# Shaping an antibody Fv against a PRD domain-containing protein

The starting design was an antibody Fv set against the helices and loops of a PRD domain-containing protein from Loigolactobacillus rennini, with the heavy chain making most of the contact. All structures and binding effects were computed, not measured.

Target: MTNDDIMASPDIKKMIADAKYPSRTKQVFNFTLIEMKKKQLRPTHTQLLVLANHLSEMVTRSNEHQQLTAVDPKLFDQVSRSAMEIAEKVTNKIGDLAESEKYVLSIHFEAAKQKA

Starting design: VH: QVQLVQSGAEVKKPGSSVKVSCKASGGNFNYFAYSWVRQAPGQGLEWMGWIAPMFVTTNYAQKFQGRVIITADESSNTAYMELNSLKSEDTAVYYCAKGYVLYDSDSNNPRPTGFDIWGQGTMVTVSS VL: DIVLTQTPLSLPVSLGDQASISCRSSQSLLNSKGNNYLHWYLQKPGQSPKLLIYKASNRASGVPDRFSGSGSGTDFTLKISRVEAEDLGVYFCSQNLYSDSITFGAGTKLELK

Computed backbone of the complex, before any changes:
Amino acid sequence: MTNDDIMASPDIKKMIADAKYPSRTKQVFNFTLIEMKKKQLRPTHTQLLVLANHLSEMVTRSNEHQQLTAVDPKLFDQVSRSAMEIAEKVTNKIGDLAESEKYVLSIHFEAAKQKA
Amino acid sequence: QVQLVQSGAEVKKPGSSVKVSCKASGGNFNYFAYSWVRQAPGQGLEWMGWIAPMFVTTNYAQKFQGRVIITADESSNTAYMELNSLKSEDTAVYYCAKGYVLYDSDSNNPRPTGFDIWGQGTMVTVSS
Amino acid sequence: DIVLTQTPLSLPVSLGDQASISCRSSQSLLNSKGNNYLHWYLQKPGQSPKLLIYKASNRASGVPDRFSGSGSGTDFTLKISRVEAEDLGVYFCSQNLYSDSITFGAGTKLELK
């Protein structure tokens, strides 16, 4: 399934359209799909819906200058380097986010490496 | 700081059901993994199951499969555990506990991390 | 189910003593990436359990450095270098190797002589 096929999906389009900041959420979601493809991740449709919703919340926190509560980074030591690298790039792309965001986001990419 | 506040003590008759609530505050409710762990009087800890709202995932310990229902309500930041067909041996303190979702390369199944925050516990007494 | 066997079940101490608690698993808790899915909790009288050590050797936030965890595979140890009054209570080990089976040891009661 190509990134264009994913972006054309009715429920993905609806999720993005329903986001508080749809244009920026779409941009961030597309960027994230590109980074996942570079690492050869093959997320399920359900995983993509969950991810899109989480990205919309991150965009909202960035735009509204809200900070996610701190997390203990050592709780995420089992997350692969490739998953954490994607999470860092996406968090930096959005910008104006707490460091904790990359740790919580990384779980999506680790899950996408493993079949549900 | 994340806090978990549970509903109050309950006294139940055998054959009935109980539903315990666990309200999360100070954090982002959907991003956590919520487990339920019970402790019968004078005994150790027994894990019952868990829910991860963000990943729409629920699993139950085999012993409780068919009797336990674990749910989450995002609008109220509250996780719930319902135990049906109560017996006297279900008398225990019921804890909710939070961690994060754990994935690793060895499993296709998510599971909770270690439980870094625990609720205060809810005493459920089952007596005839 | 994975059985966790704790020894001793009761550990009488004097304040200032070093204490050592063992947890043995019926099967290895080490995954293919070298993570040990073994954790330690303290339950003080009348309180909920609190996480002390996760993944065998990592101290949870706010846990004093007098607590240390070690071991790998099937054999794990929690050490307290200098027991203080607030350390008294029941210590549980726990494992989370499988998604539908999280288990605890029976507990070790750390108490004054």
């Amino acid at each position: 399934m190509t990134n264009d096929d994913i972006m054309a999906s009715p429920d993905i389009k609806k999720m993005i359209a329903d986001a508080k900041y749809p244009s920026r959420t779409k941009q961030v979601f597309n960027f994230t799909l590109i980074e996942m493809k570079k690492k050869q991740l093959r997320p399920t449709h359900t995983q993509l819906l969950v991810l899109a919703n989480h990205l919309s919340e991150m965009v909202t926190r960035s735009n509204e200058h809200q900070q996610l509560t701190a997390v203990d980074p050592k709780l995420f030591d089992q997350v692969s380097r490739s998953a954490m690298e994607i999470a860092e790039k996406v968090t930096n792309k959005i910008g104006d986010l707490a460091e904790s965001e990359k740790y919580v986001l990384s779980i999506h990419f680790e899950a996408a490496k493993q079949k549900a | 700081q994340v806090q978990l506040v549970q509903s109050g003590a309950e006294v139940k008759k055998p054959g009935s059901s109980v539903k315990v609530s666990c309200k999360a505050s100070g954090g982002n409710f959907n991003y956590f993994a919520y487990s339920w762990v019970r402790q019968a009087p004078g005994q150790g800890l027994e894990w019952m199951g868990w829910i991860a709202p963000m990943f729409v995932t629920t699993n139950y310990a085999q012993k409780f499969q068919g009797r336990v229902i674990i749910t989450a309500d995002e609008s109220s930041n509250t996780a719930y555990m319902e135990l049906n067909s109560l017996k006297s041996e279900d008398t225990a303190v019921y804890y909710c506990a939070k961690g994060y979702v754990l994935y690793d390369s060895d499993s296709n199944n998510p599971r909770p991390t270690g439980f870094d925050i625990w609720g205060q516990g809810t005493m459920v007494t089952v007596s005839s | 189910d994975i059985v966790l066997t704790q020894t001793p079940l009761s550990l009488p101490v004097s304040l200032g003593d070093q204490a050592s608690i063992s947890c043995r698993s019926s099967q290895s808790l080490l995954n293919s990436k070298g993570n040990n899915y073994l954790h330690w909790y303290l339950q003080k009288p009348g309180q909920s359990p609190k996480l002390l050590i996760y993944k065998a050797s990592n101290r949870a936030s706010g846990v004093p450095d007098r607590f240390s965890g070690s071991g790998s595979g099937t054999d794990f140890t929690l050490k307290i270098s200098r027991v203080e009054a607030e350390d008294l209570g029941v210590y549980f080990c726990s494992q989370n190797l499988y998604s539908d089976s999280i288990t605890f040891g029976a507990g070790t009661k750390l108490e004054l002589k």

Binder residues carry H: (heavy) or L: (light), and target residues have no prefix. Numbering is sequential along each chain.

In CDR-H1, H:Y31 lay against H54, L68 and V104 and hydrogen-bonded to E57 and R61. CDR-H2 covered the surface around H108, while CDR-H3 stretched from V71, L75 and F76 to Q114. The light chain met D72, K74, L75 and Q78.

## 1. H:F55→W + H:Y100→R + H:N108→D

H:F55 rested on I107 and H108, H:Y100 covered V71, L75 and F76, and H:N108 grazed Q114 and K115. This variant was predicted to bind far worse and was dropped. It could not be placed reliably on the target. Putting charged arginine on a hydrophobic patch was a plausible cause, though the other mutations may have contributed.

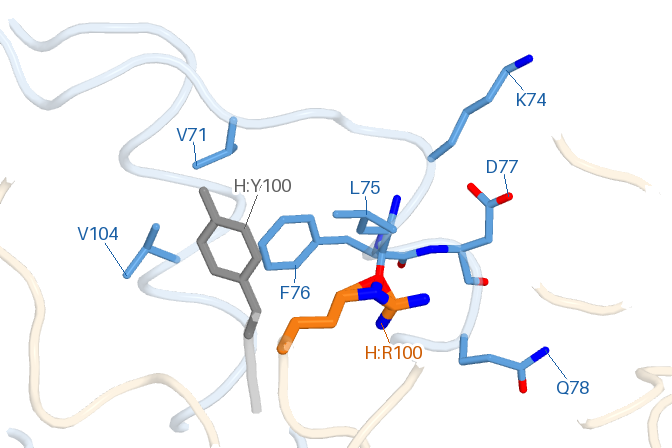
H:Y100→R near V71, L75 and F76, with the old side chain gray, the new one orange and target residues blue. In every panel, a dashed line is a polar contact in that particular model; some don't hold up in repeat predictions, and the text doesn't count them.

## 2. H:Y100→W + H:Y103→K + L:Y54→F

H:Y100 sat on its hydrophobic patch, and H:Y103 on I107, E110 and A111. Framework residue L:Y54 touched K74 and L75 and hydrogen-bonded to D72. With these mutations in place, predicted affinity was far lower, so the starting design stood. The new contacts were uncertain. Extra bulk at H:100, a lost ring at H:103 or the missing hydroxyl at L:54 could each have mattered.

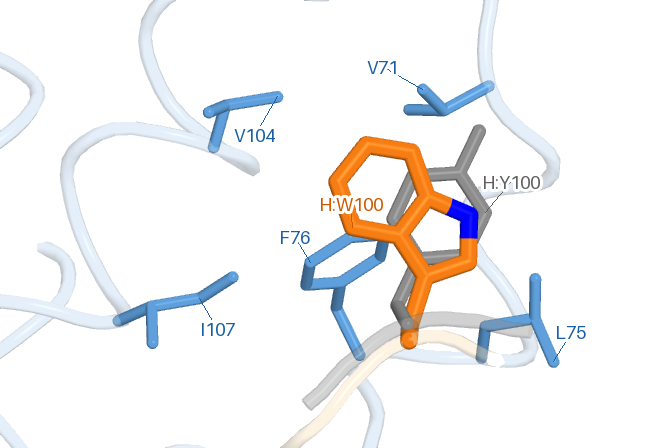
H:Y100→W beside V71, L75, F76, V104 and I107.

## 3. H:M54→E + H:S105→R + L:S99→A

H:M54 lay against V50, H54 and H108, H:S105 brushed E110 and Q114, and L:S99 made no lasting contact. The prediction was a gain in binding, making this the best design so far.

H:E54 kept methionine's neighbors and added hydrogen bonds to H54 and H108, suggesting that a carboxylate suited these histidines. H:R105 lay along E110 and K113 and bonded to the K113 backbone, while L:A99 stayed clear. The gain came despite like charges near E57 and K113 and the loss of bonds from H:D104 to Q114 and L:K55 to Q78. Elsewhere, H:L102 reached F76 and H:T113 reached L75. No mutation could be credited alone.

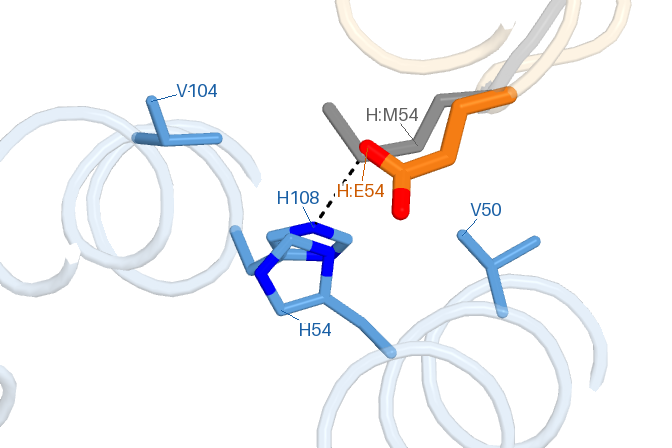
H:M54→E among V50, H54, V104 and H108.

## 4. H:G99→S + H:N109→E + L:Y37→W

L:Y37, in CDR-L1, leaned on Q78 and hydrogen-bonded to it. Neither CDR-H3 residue touched the target steadily. The modelled hold was about as tight as before, and the variant was not kept. H:S99 and H:E109 remained out of contact. L:W37 only skimmed Q78, but a new bond from L:N35 to Q78 perhaps compensated.

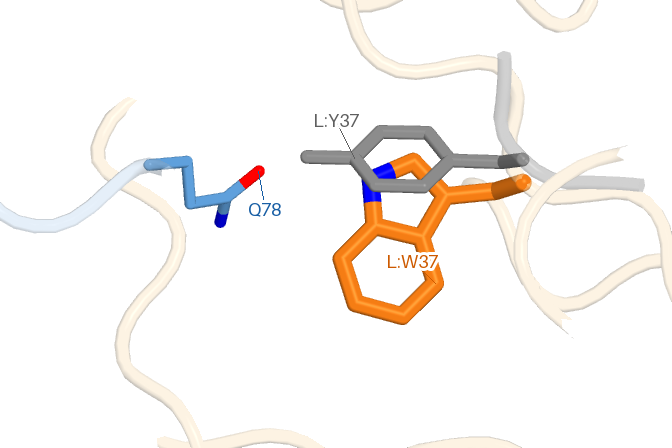
L:Y37→W beside Q78.

## 5. H:V56→L + H:R111→I + L:Y37→W

The Q78 partner L:Y37 was replaced again, alongside H:V56 and H:R111, which had no stable contacts. This variant was predicted to bind better and became the best design so far.

H:L56 lightly touched T46 and V50, and H:I111 stayed off the target. L:W37 again skimmed Q78, which now bonded to L:N31 and L:N35. Since variant 4 shared the tryptophan, the difference presumably lay in the accompanying mutations, though their sparse contacts explained little.

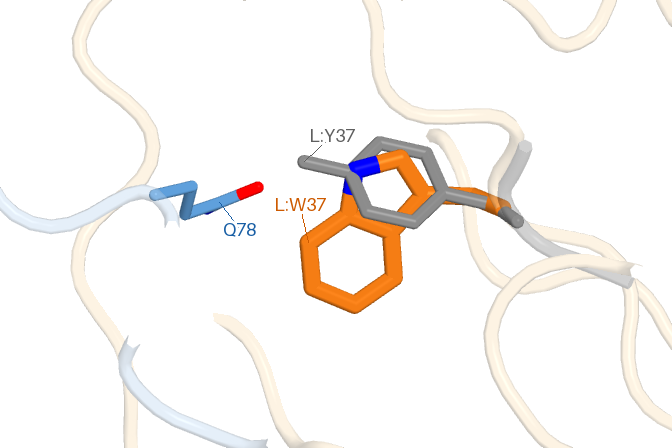
L:Y37→W with target residue Q78.

## 6. H:R105→V + L:N31→W + L:K55→A

H:R105 bonded to the backbone of E110, K113 and Q114, and L:N31 to Q78. L:K55, in CDR-L2, bonded to the K74 backbone and formed a salt bridge with D77. Once the mutations were in, computed affinity was lower, and they were discarded.

H:V105 touched only E110, L:W31 met Q78 without a hydrogen bond, and L:A55 lost contact. Removing the light chain's polar links, including the salt bridge, may have caused the decline.

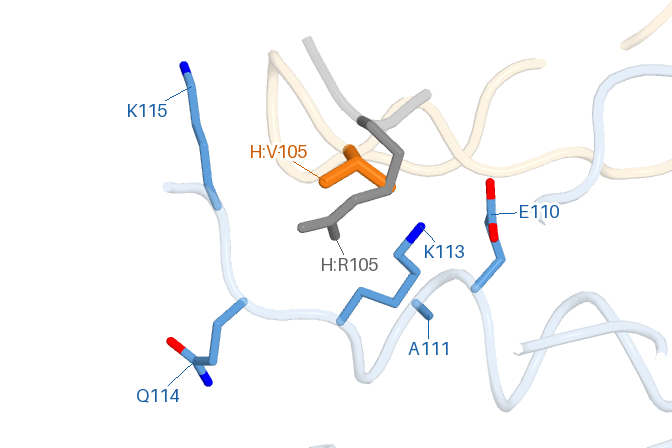
H:R105→V near E110, K113 and Q114.

## 7. H:V101→A + L:K33→R + L:N58→G

H:V101 grazed F76 and I107, L:K33 rested on Q78, and L:N58 brushed K74. The prediction was a large loss of binding, leaving variant 5 in place.

H:A101 still grazed I107, L:R33 bonded to the Q78 backbone, and L:G58 made no contact. H:Y100 and H:R105 lost their bonds to the backbone of A70 and Q114, respectively. The valine may have braced CDR-H3, but the direct contacts did not explain so large a loss.

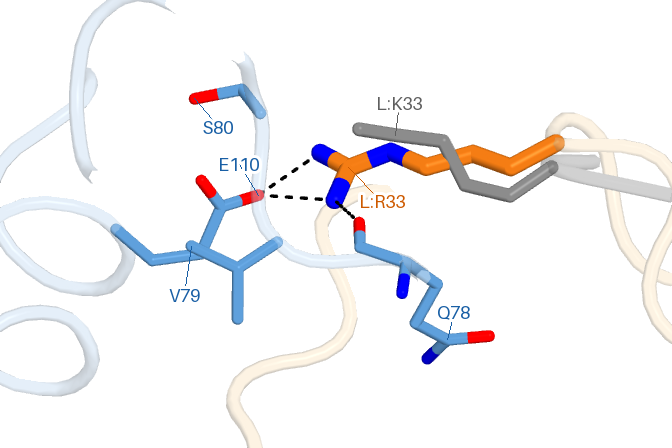
L:K33→R near Q78, V79 and S80.

## 8. H:E54→D + H:Y103→R + L:N35→D

H:E54 hydrogen-bonded to H54 and H108, H:Y103 covered E110 and A111, and L:N35 bonded to Q78. The expected hold was far looser, and the variant was rejected. No dependable binding geometry emerged. Aspartate may have been too short to span the histidines, and, as in variant 2, a flexible cation may have been a poor substitute for the H:Y103 ring.

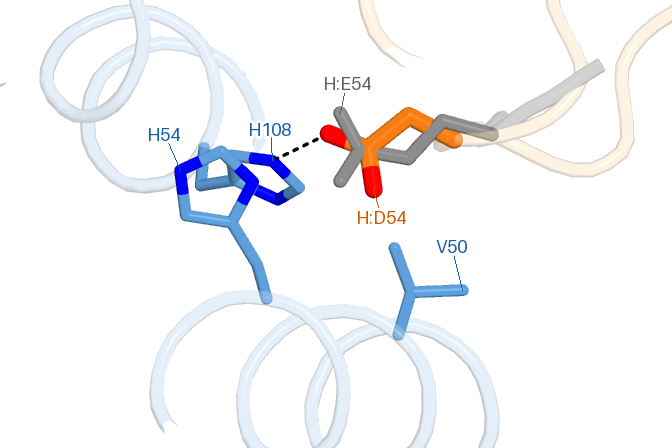
H:E54→D beside V50, H54 and H108.

## 9. H:F32→Y + H:P110→Y + H:G114→A

Neither H:F32 in CDR-H1 nor H:P110 and H:G114 in CDR-H3 had a steady target contact. The variant was modelled as binding better and became the best design so far.

H:Y110 settled onto I107 and A111, H:Y32 brushed T69, and H:A114 stayed clear. H:F55 also gained contact with V50. Covering nonpolar helix surface with a ring was the likeliest benefit, although that mutation was not tested alone.

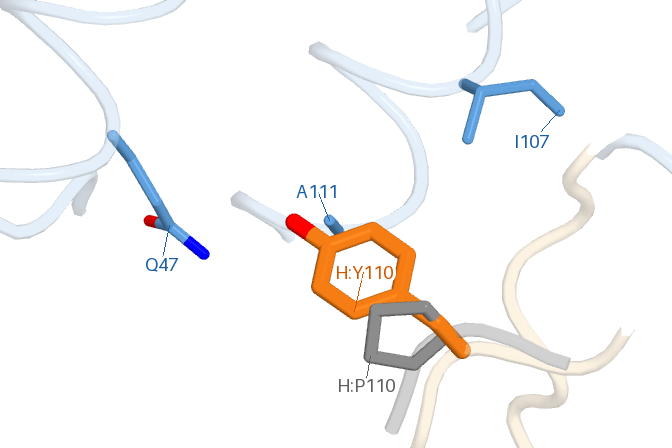
H:P110→Y near Q47, I107 and A111.

## 10. H:R105→S + H:N108→G + H:Y110→F

H:R105 lay along E110 and bonded to the K113 and Q114 backbone, H:N108 touched K115, and H:Y110 covered I107 and A111. With these mutations, predicted affinity was essentially unchanged, and they were not retained. H:S105 and H:G108 merely grazed K115, while H:F110 kept the ring's contacts. The arginine's bonds and the tyrosine's hydroxyl thus appeared dispensable here.

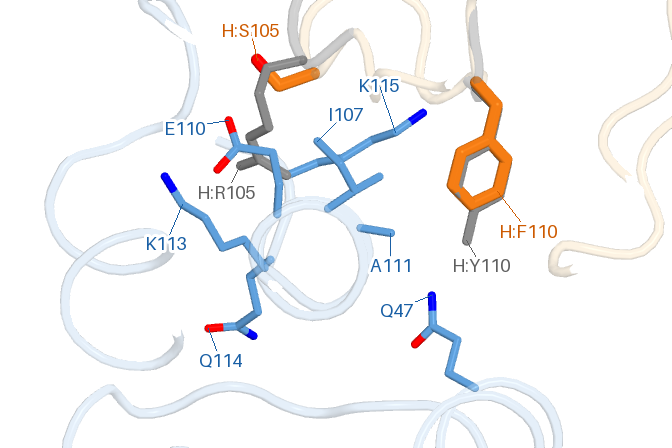
H:R105→S + H:Y110→F near I107, E110, A111, K113 and K115.

## 11. H:E54→Y + H:N108→I + H:T113→Q

H:E54 bridged H54 and H108, H:N108 met K115, and H:T113 rested on L75. The computed result was a large loss of binding, so variant 9 stood.

H:Y54 bonded to N53, E57 and the H54 backbone but no longer engaged H108. H:I108 left K115, and H:Q113 bonded to the L75 backbone. Meanwhile H:F55 lost V50 and H:Y100 lost its bond to A70. The bulky tyrosine may have disturbed the fit more than the new bonds could repay.

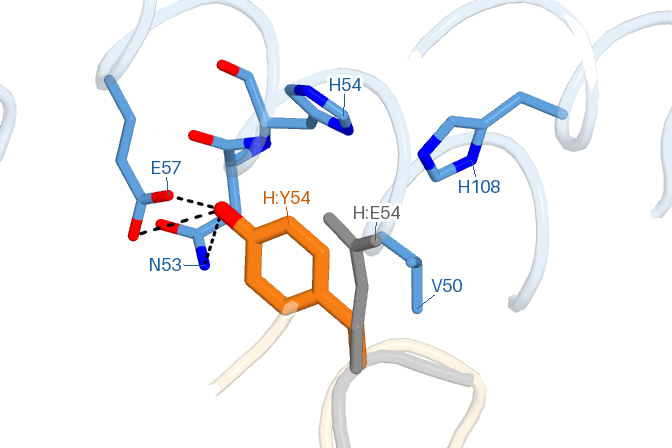
H:E54→Y among N53, H54, E57 and H108.

## 12. H:R105→S + H:S107→K + H:N108→G

H:R105 engaged E110, K113 and Q114, H:N108 touched K115, and H:S107 had no regular partner. The predicted hold was neither appreciably tighter nor looser, and the variant was set aside. H:S105 skimmed E110, while H:K107 and H:G108 made no lasting contact. As in variant 10, this stretch of CDR-H3 seemed tolerant.

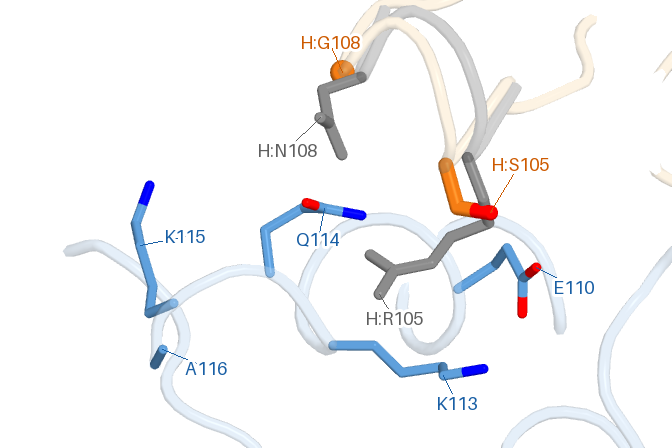
H:R105→S + H:N108→G near E110, K113, Q114 and K115.

## 13. H:Y31→I + H:L56→G + L:K33→N

H:Y31 contacted H54, E57, R61, L68 and V104, H:L56 grazed T46 and V50, and L:K33 bonded to the Q78 backbone. The variant was predicted to bind about as well as the best design so far and was not adopted.

H:I31 kept only L68 and V104, H:G56 lost contact, and L:N33 rested on Q78. New hydrogen bonds from H:N28 to R61 and from L:K55 to the L75 backbone may have offset those lost at E57, R61 and Q78.

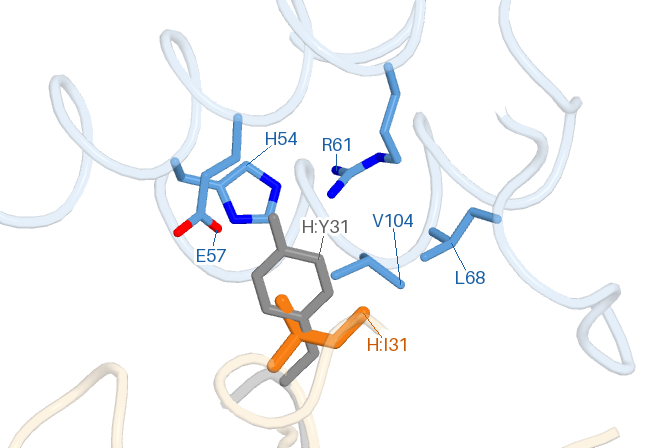
H:Y31→I among H54, E57, R61, L68 and V104.

## 14. H:Y110→F + L:N35→S + L:D100→N

H:Y110 lay on I107 and A111, L:N35 bonded to Q78, and L:D100, in CDR-L3, had no steady contact. With these mutations, expected affinity was about the same, and they were not carried forward. H:F110 preserved the packing, L:S35 still bonded to Q78, and L:N100 stayed clear, which probably explained the neutral result.

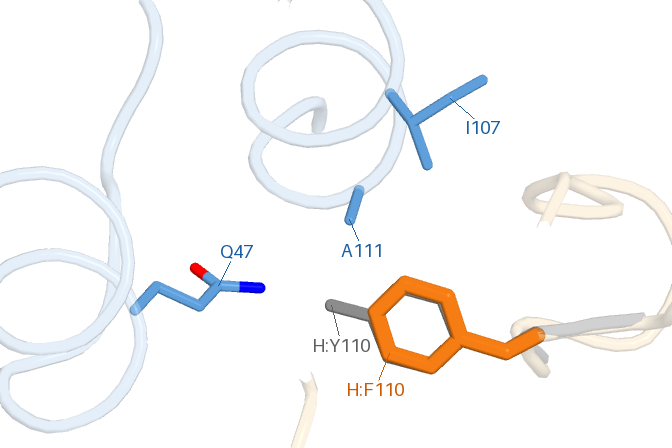
H:Y110→F beside Q47, I107 and A111.

## What this target wants from a binder

Variant 9 was the overall best and was predicted to bind far better than the start, with a confidently modelled interface. It carried H:F32→Y + H:M54→E + H:V56→L + H:S105→R + H:P110→Y + H:R111→I + H:G114→A + L:Y37→W + L:S99→A.

Final design: VH: QVQLVQSGAEVKKPGSSVKVSCKASGGNFNYYAYSWVRQAPGQGLEWMGWIAPEFLTTNYAQKFQGRVIITADESSNTAYMELNSLKSEDTAVYYCAKGYVLYDRDSNNYIPTAFDIWGQGTMVTVSS VL: DIVLTQTPLSLPVSLGDQASISCRSSQSLLNSKGNNWLHWYLQKPGQSPKLLIYKASNRASGVPDRFSGSGSGTDFTLKISRVEAEDLGVYFCSQNLYADSITFGAGTKLELK

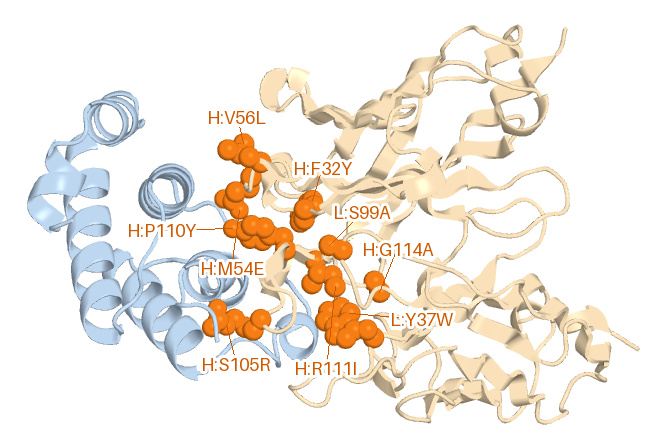
The final complex, with the target pale blue, the binder pale orange and side chains that differ from the start as orange spheres.

Because mutations came in groups, preferences at single positions remained inferences. The predictions favored aromatic rings on the target's nonpolar surfaces: H:Y100 on V71, L75 and F76, H:F55 on V50 and I107, H:Y103 against A111, and tyrosine or phenylalanine at H:110 over I107 and A111. Around these they favored matched polar partners: glutamate at H:54 for H54 and H108, L:Y54 for D72, and L:K55 for D77. The demands on H:31, H:105, H:108 and the particular CDR-L1 partners of Q78 appeared looser.

The predictions argued against cations in place of the rings at H:100 and H:103, a shorter acid or bulky ring at H:54, and trimming H:V101 or L:K55 to alanine.